# A minibinder against Wallemia mellicola thioredoxin

The target is thioredoxin from Wallemia mellicola: MTEIVHVKDLEQFKTLVGSSKPTIVKAEAEWCGPCKMIAPIVKKLADATPQVQFISFDVDEASDIAEALSIRSMPTFFLYKSGEKIDQFSGATPPQVQAFVKKAAELVQ

The starting design is a 70-residue helical minibinder: QNYEEIVREFYSEEFLYEFYLEVTEKEGVKEENIEEYIVNQNAEKEKEFAREFVKVMLEVKEKKEKELLQ

Predicted starting complex, target first:
Amino acid sequence: MTEIVHVKDLEQFKTLVGSSKPTIVKAEAEWCGPCKMIAPIVKKLADATPQVQFISFDVDEASDIAEALSIRSMPTFFLYKSGEKIDQFSGATPPQVQAFVKKAAELVQ
Amino acid sequence: QNYEEIVREFYSEEFLYEFYLEVTEKEGVKEENIEEYIVNQNAEKEKEFAREFVKVMLEVKEKKEKELLQ
């Protein structure tokens, strides 16, 4: 079972996305209905994809991360590897998240 | 994409019922307004998924409430 790490500060964020393991980042908020709707899909994919690290942050808890990433809408997903942003997308249907996770998994050496 | 099938595959009935309760009880949205409320939170491209989500969620809510009365 893969844990989705909830991140609250920018330095922890930088450390985690610096991993050589591909990392999917979900920006979310408690007031964001679509974020809640997609959460079970993300959890299922995380459990099925242990070779990919999954982290999340709440834009109201971690406003410094939200500002650093220029969050304009939610949910927004980012793909990192070795500290480098590879891709991102905003909004989430199940097929979009599935495709993004597949892309992350393909980066595994 | 057949969003109804995706909703039924990926979401448990328990999750859907709890989502309904959160929206109606915690957020205070009346059931008659729930589709509009949920759908309007989504960007245009995601609204079809959201409509199917609500359709299945309300079906599950009716099923669960009928079971509780028995």
């Amino acid at each position: 079972m893969t844990e989705i790490v909830h991140v609250k500060d920018l330095e922890q964020f930088k450390t985690l996305v610096g991993s050589s393991k591909p990392t999917i980042v979900k920006a979310e908020a408690e007031w964001c209905g679509p974020c809640k709707m997609i959460a079970p899909i993300v959890k299922k994919l995380a459990d099925a994809t242990p070779q990919v690290q999954f982290i999340s942050f709440d834009v109201d808890e971690a406003s410094d991360i939200a500002e650093a990433l220029s969050i304009r809408s939610m949910p927004t997903f980012f793909l990192y590897k070795s500290g480098e942003k590879i891709d991102q997308f905003s909004g989430a249907t199940p097929p979009q998240v599935q495709a993004f996770v597949k892309k992350a998994a393909e980066l595994v050496q | 994409q057949n969003y109804e099938e995706i909703v039924r595959e990926f979401y448990s009935e328990e999750f859907l019922y709890e989502f309904y309760l959160e929206v109606t009880e915690k957020e205070g949205v009346k059931e008659e307004n729930i589709e509009e409320y949920i759908v309007n939170q989504n960007a245009e491209k995601e609204k079809e998924f959201a409509r199917e989500f609500v359709k299945v969620m309300l079906e599950v809510k009716e099923k669960k409430e009928k079971e509780l009365l028995q």

The site on the target has two parts. One is a helical stretch presenting Gly33, Pro34, Lys36, Met37, Pro40, Ile41 and Lys44, a largely nonpolar surface with a lysine toward each end. The other runs from Ser90 through the Gly91–Thr93 loop into a helix bearing Pro94, Pro95, Gln96 and Gln98.

All structures and binding effects here are computed, and experiments would be needed to confirm them. Each mutant is made from the current lead, initially the starting design, and is compared with it. Mutations are always in the binder.

## The binder's N-terminal end

Gln1→Arg changes the first residue, which has no lasting contact with the target. The mutant is a poorer predicted binder. Arginine finds no partner either, while binder Phe10 leaves target Lys44 and binder Phe49 reaches target Thr93. These distant shifts offer no clear explanation.

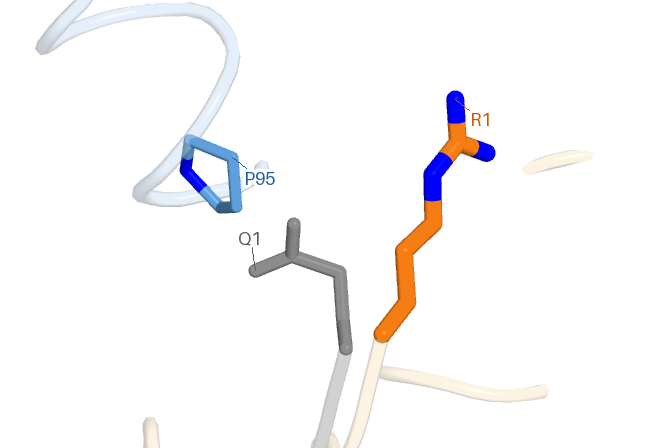
Gln1→Arg near target Pro95, with the old side chain gray, the new one orange and target residues blue, as in all the close-ups. Here and below, any dashes link polar atoms that lie close in one sampled model; the discussion ignores those that don't recur across predictions.

Ile6→Leu alters a helix 1 residue lying against the target's Pro94 and Pro95. The modelled interface deteriorates. Leucine reaches only Pro95, suggesting that isoleucine's branch near the backbone fits this proline pair better.

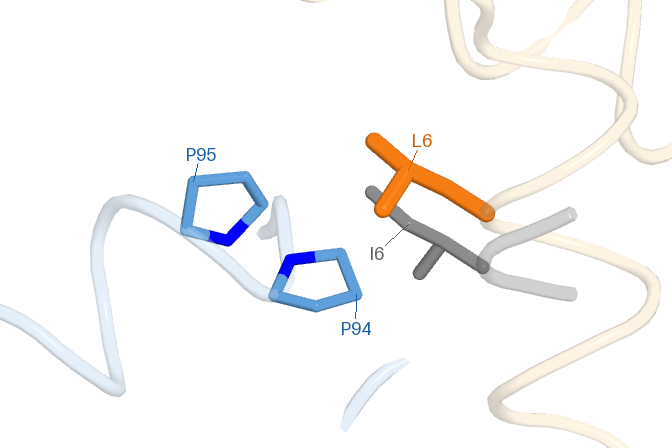
Ile6→Leu with target Pro94 and Pro95.

## The face against the target's Gly33–Lys44 stretch

Ala50→Thr enlarges a helix 4 residue that just grazes target Met37. This is predicted to weaken binding greatly, and the mutant cannot be placed reliably on the target. There may be little room here for more than a methyl group.

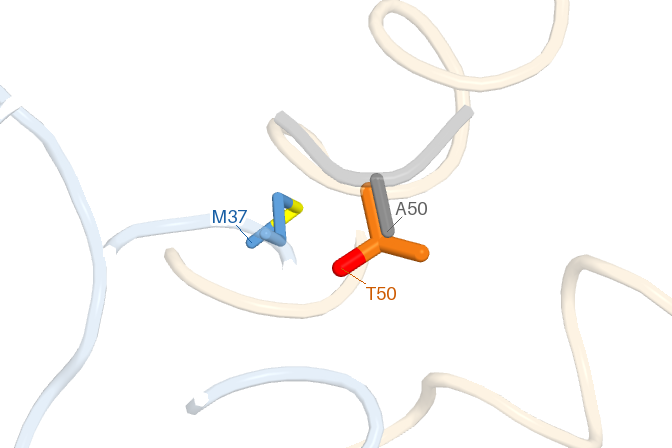
Ala50→Thr beside target Met37.

Phe10→Glu/Phe15→Arg puts charges in place of two rings, the first against target Ile41 and Lys44, the second, in helix 2, against Pro40. The pair is predicted to be harmful. Glu10 keeps both neighbors and forms a salt bridge with Lys44, but Arg15 only brushes Pro40. The new ion pair may not repay the lost nonpolar contact, though either mutation could be responsible.

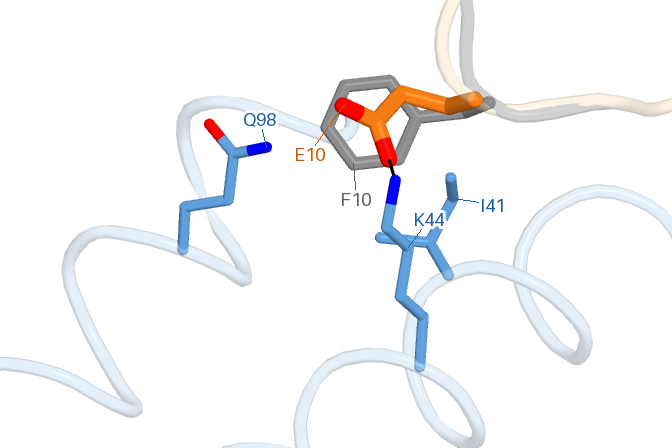
Phe10→Glu with target Ile41, Lys44 and Gln98.

Ile38→Leu reshapes a helix 3 side chain resting on target Met37. The result is a poorer predicted binder. Leucine leaves Met37 and merely skims Gly33, and binder Glu46 loses its hydrogen bond to the backbone of target Ala92. Shape seems to matter here, since size and greasiness are unchanged.

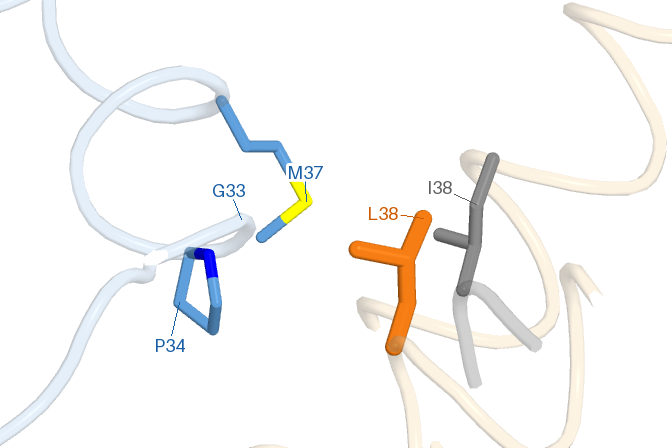
Ile38→Leu with target Gly33, Pro34 and Met37.

Phe19→Trp/Lys45→Ala changes a helix 2 ring lying over target Lys36 and Met37, and a helix 4 lysine in light contact with target Ser90 and Gln96. The modelled interface deteriorates. Trp19 retains both partners, Ala45 loses touch with the target, and binder Glu22 gives up its salt bridge to Lys36. The bigger ring might disturb that lysine, but its effect cannot be separated from the loss of Lys45.

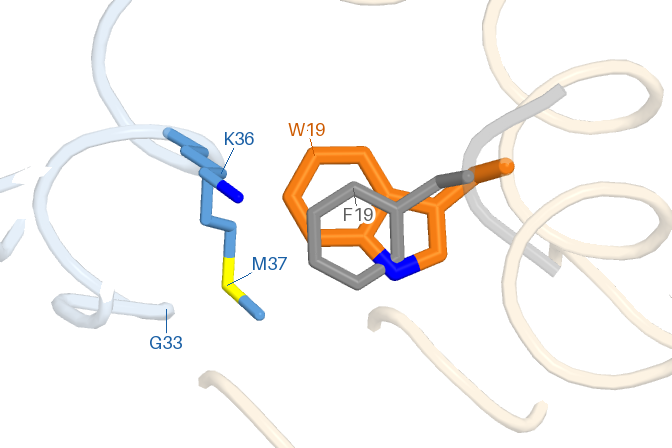
Phe19→Trp with target Gly33, Lys36 and Met37.

## The chain end and the rings around Met37

Gln1→Trp puts a large aromatic group on the terminal residue, where glutamine has no steady partner. The mutation is predicted to weaken binding. Tryptophan does not engage the target either, so the contacts leave this result unexplained.

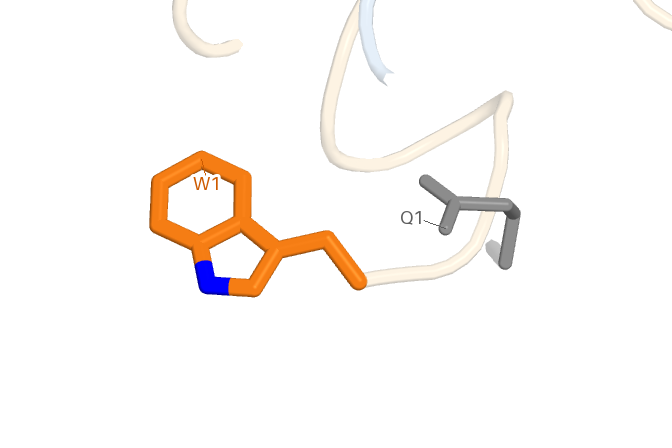
Gln1→Trp, with the old binder laid onto the new pose and no target residue close enough to draw.

Phe53→Trp widens a helix 4 ring that sits against target Met37. Predicted binding is essentially unchanged, and the current lead stays. Tryptophan holds Met37 while binder Phe49 lets go of it and reaches Thr93; binder Phe10 and Tyr11 pick up Pro94, and Phe10 loses Lys44. The extra bulk appears to redistribute contacts without net gain.

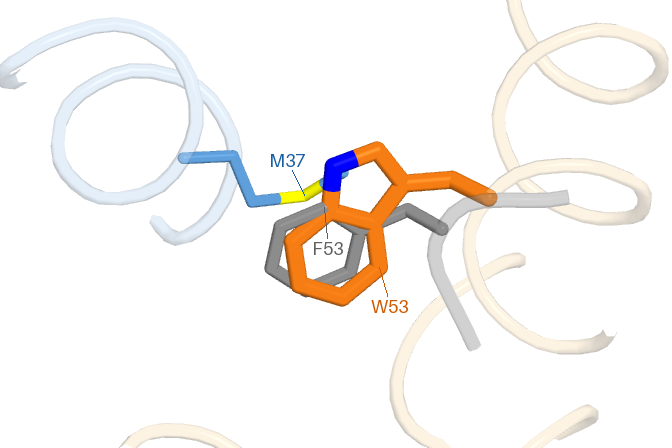
Phe53→Trp beside target Met37.

Phe19→Met/Gln41→Ile replaces the ring over target Lys36 and Met37, along with a helix 3 glutamine touching target Pro34. This mutant is a poorer predicted binder. Met19 keeps the same partners and Ile41 of the binder adds Gly33 to Pro34, so the contacts show no obvious cause, and neither mutation can be singled out.

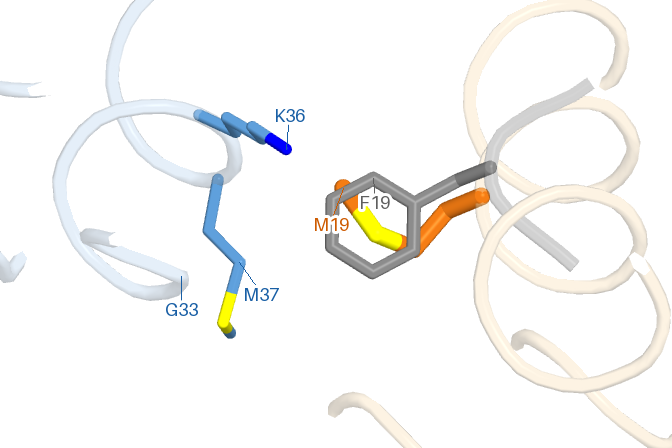
Phe19→Met with target Gly33, Lys36 and Met37.

## The Ala92 loop and the two prolines at 34 and 40

Glu46→Asp shortens a helix 4 acid that lies along target Gly91, Ala92 and Thr93 and hydrogen-bonds to the Ala92 backbone. The modelled interface improves, and this mutant becomes the current lead. Aspartate keeps the hydrogen bond and the Thr93 contact, and binder Phe49 also meets Thr93. A shorter side chain plausibly makes the same bond with less flexibility to give up.

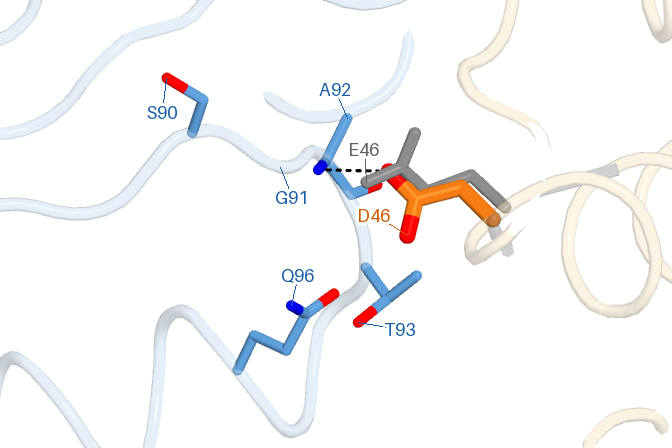
Glu46→Asp with target Ser90, Gly91, Ala92, Thr93 and Gln96.

Phe10→Leu/Phe15→Asp removes two rings, the first now against target Ile41 and Pro94, the second against Pro40. Together the mutations are predicted to strengthen binding, and both are carried forward. Leu10 rests on Pro94, Asp15 stays against Pro40, and binder Glu27 regains a salt bridge with target Lys36. An acid may suit this lysine-flanked surface, although the credit belongs to the pair.

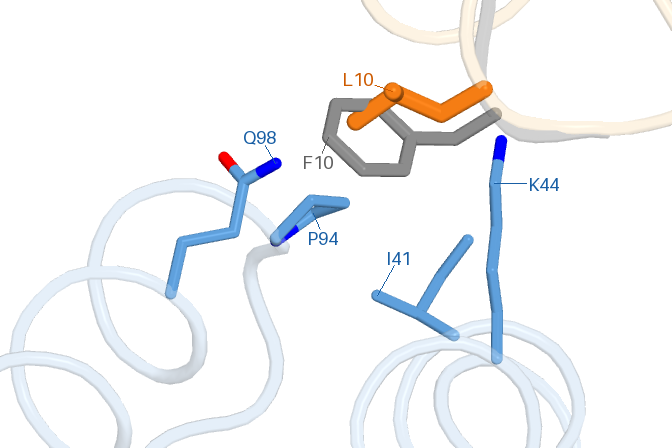
Phe10→Leu with target Ile41, Lys44, Pro94 and Gln98.

Asp15→Arg/Asn42→Gly reverses the charge beside target Pro40 and strips the side chain from a loop residue touching target Pro34. The modelled interface deteriorates sharply. Both new residues make only glancing contact with their prolines. Binder Tyr11 loses its side-chain contact with Met37, the Glu22 salt bridge to Lys36 breaks, and binder Glu27 comes close to the like-charged target Glu30. Repulsion from the target's lysines or a loosened loop could each contribute.

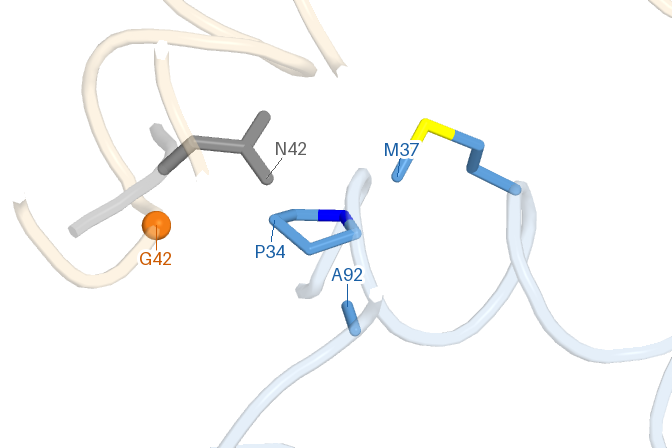
Asn42→Gly with target Pro34, Met37 and Ala92.

Asp15→Phe/Asn42→Gln changes the same neighbors of target Pro40 and Pro34, restoring one ring and lengthening the amide. Predicted binding is much weaker. Both prolines remain in contact, but binder Ile6 loses Pro94, Ile38 loses Met37, and Glu27 again approaches target Glu30. Both mutants at these positions also lose a hydrogen bond from binder Gln41 to the Gly33 backbone, hinting at a similar shift in seating without showing which position causes it.

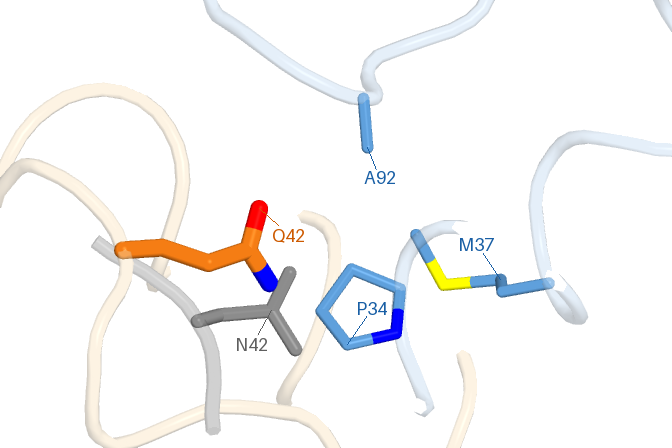
Asn42→Gln with target Pro34, Met37 and Ala92.

## Helix 1 and the loop that follows it

Tyr11→His alters a loop residue that hydrogen-bonds to the backbone of target Met37 and nestles among Met37, Pro40 and Ile41. The mutation is predicted to be very harmful, leaving no trustworthy model of the complex. Histidine is probably too short to fill the space and reach the backbone as the tyrosine hydroxyl can.

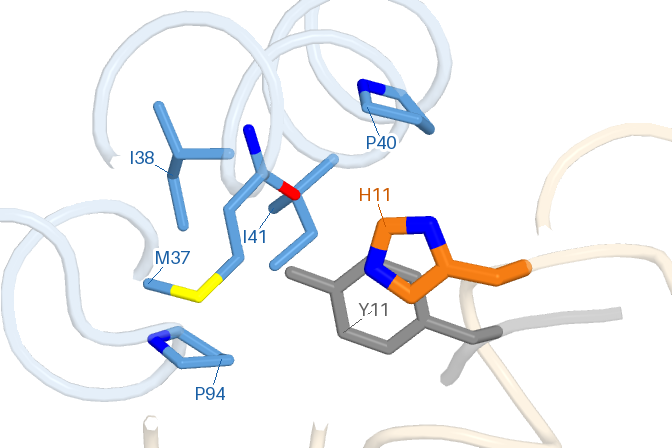
Tyr11→His with target Met37, Ile38, Pro40, Ile41 and Pro94.

Tyr11→Val/Asp15→Phe exchanges that same tyrosine and the aspartate beside target Pro40 for nonpolar residues. The mutant is a far poorer predicted binder. Val11 touches Pro40 and Ile41 but loses Met37 and the hydrogen bond, while Phe15 remains on Pro40. Binder Ile38 also leaves Met37, and the Glu27 salt bridge to Lys36 disappears. This fits a need for tyrosine's reach, though the change at 15 may share the blame.

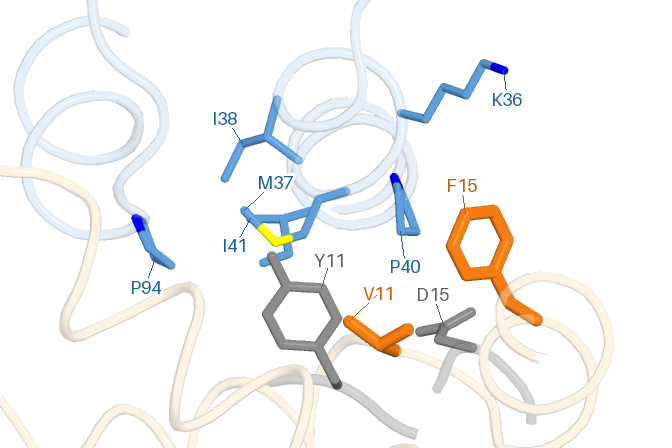
Tyr11→Val/Asp15→Phe with target Lys36, Met37, Ile38, Pro40, Ile41 and Pro94.

Leu10→Met lengthens the side chain resting on target Pro94. It is predicted to be harmless but no real help, and leucine is retained. Methionine adds Ile41 and Gln98, and its backbone hydrogen-bonds to Lys44. The cost of ordering a flexible chain may offset the wider contact.

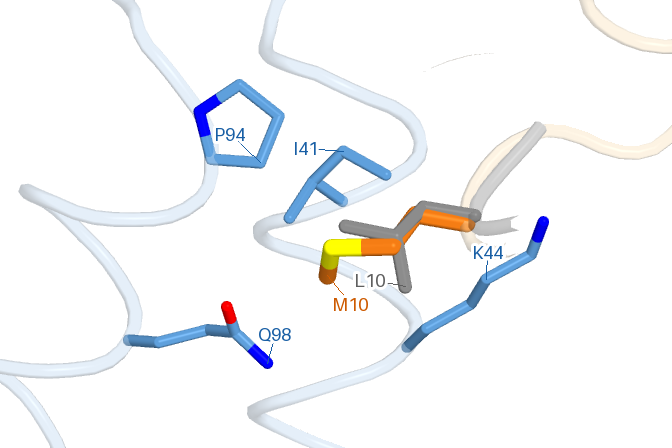
Leu10→Met with target Ile41, Lys44, Pro94 and Gln98.

## Helix 4 and helix 2

Asp46→Thr replaces the acid that bonds to the target's Ala92 backbone and touches Thr93. The modelled interface deteriorates severely, with no dependable binding arrangement emerging. Glutamate and aspartate both make that bond, so a carboxylate is probably what this stretch of backbone needs.

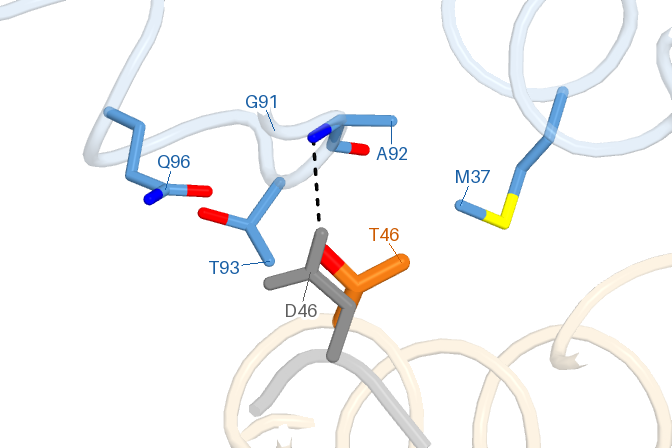
Asp46→Thr with target Met37, Gly91, Ala92, Thr93 and Gln96.

Ala50→Leu/Phe53→Asn changes two neighbors of target Met37, the alanine that grazes it and the ring that leans on it. The pair is predicted to weaken binding drastically, and the binder's position becomes uncertain. Crowding at 50 would agree with the threonine mutant, but swapping nonpolar cover at 53 for an amide could be costly too.

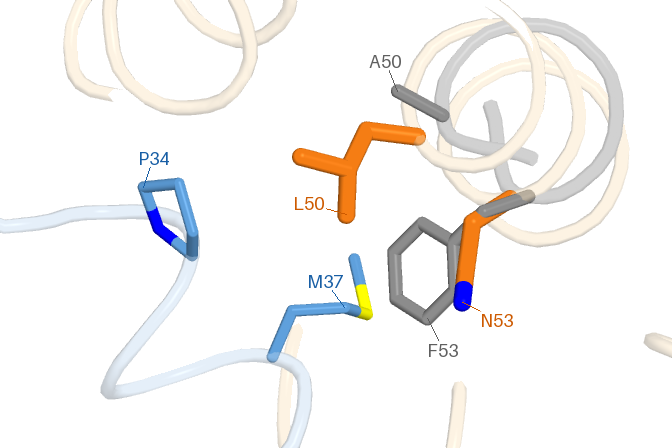
Ala50→Leu/Phe53→Asn with target Pro34 and Met37.

Phe19→His puts a smaller, polar ring over target Lys36 and Met37. The mutant is a better predicted binder and becomes the current lead. Histidine keeps both partners, while binder Tyr11 loses its side-chain contact with Met37 and Gln41 its bond to Gly33. The contacts do not account for the gain. Perhaps a compact polar ring suits a spot beside a charged lysine better than the greasier side chains tried here.

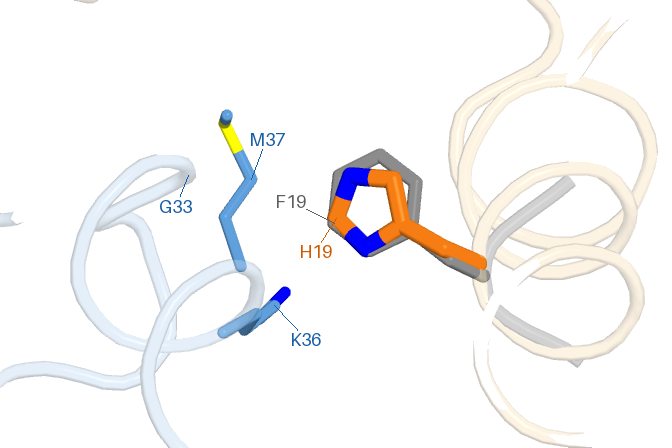
Phe19→His with target Gly33, Lys36 and Met37.

## What this target wants

The best design carries Phe10→Leu/Phe15→Asp/Phe19→His/Glu46→Asp. It is a far better predicted binder than the start, with a confidently modelled interface.

Its sequence is: QNYEEIVRELYSEEDLYEHYLEVTEKEGVKEENIEEYIVNQNAEKDKEFAREFVKVMLEVKEKKEKELLQ

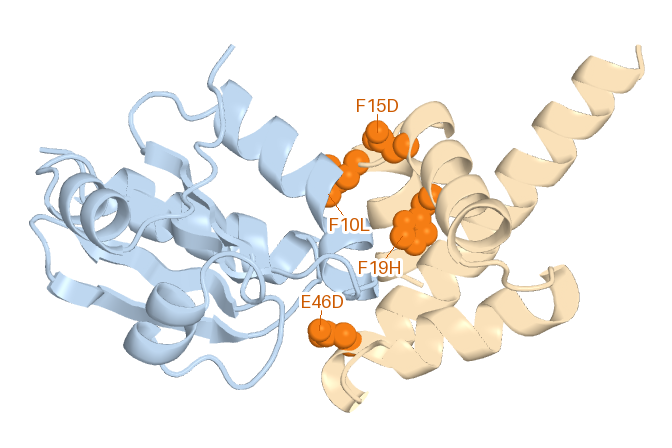
The final complex, with the target pale blue, the binder pale orange and the side chains that differ from the start as orange spheres.

The predictions favor a closely fitted collar around target Met37, made of binder Ile38, Phe49, Phe53 and His19, with a small alanine at 50. Tryptophan is tolerated at 53. Against target Pro94 and Pro95 they favor isoleucine at 6, with leucine or methionine at 10 beside Pro94.

They also favor precise hydrogen bonds to the target's backbone: tyrosine at 11 reaching Met37, and an acid at 46, preferably aspartate, reaching Ala92. In the final model binder Lys45 bonds to the Ser90 backbone as well, and Gln41 and Asn42 cover Pro34. Acids answer the target's lysines, with binder Glu22 and Glu27 pairing with Lys36 and Asp15 now pairing with Lys44, although positions 15 and 42 were never changed alone.

The changes to avoid, on these predictions, are enlarging Ala50, shortening Tyr11, removing the carboxylate at 46, swapping Ile6 or Ile38 for leucine, and putting arginine or tryptophan at the N-terminus. Arginine at 15 is suspect too, appearing only in poorer predicted binders.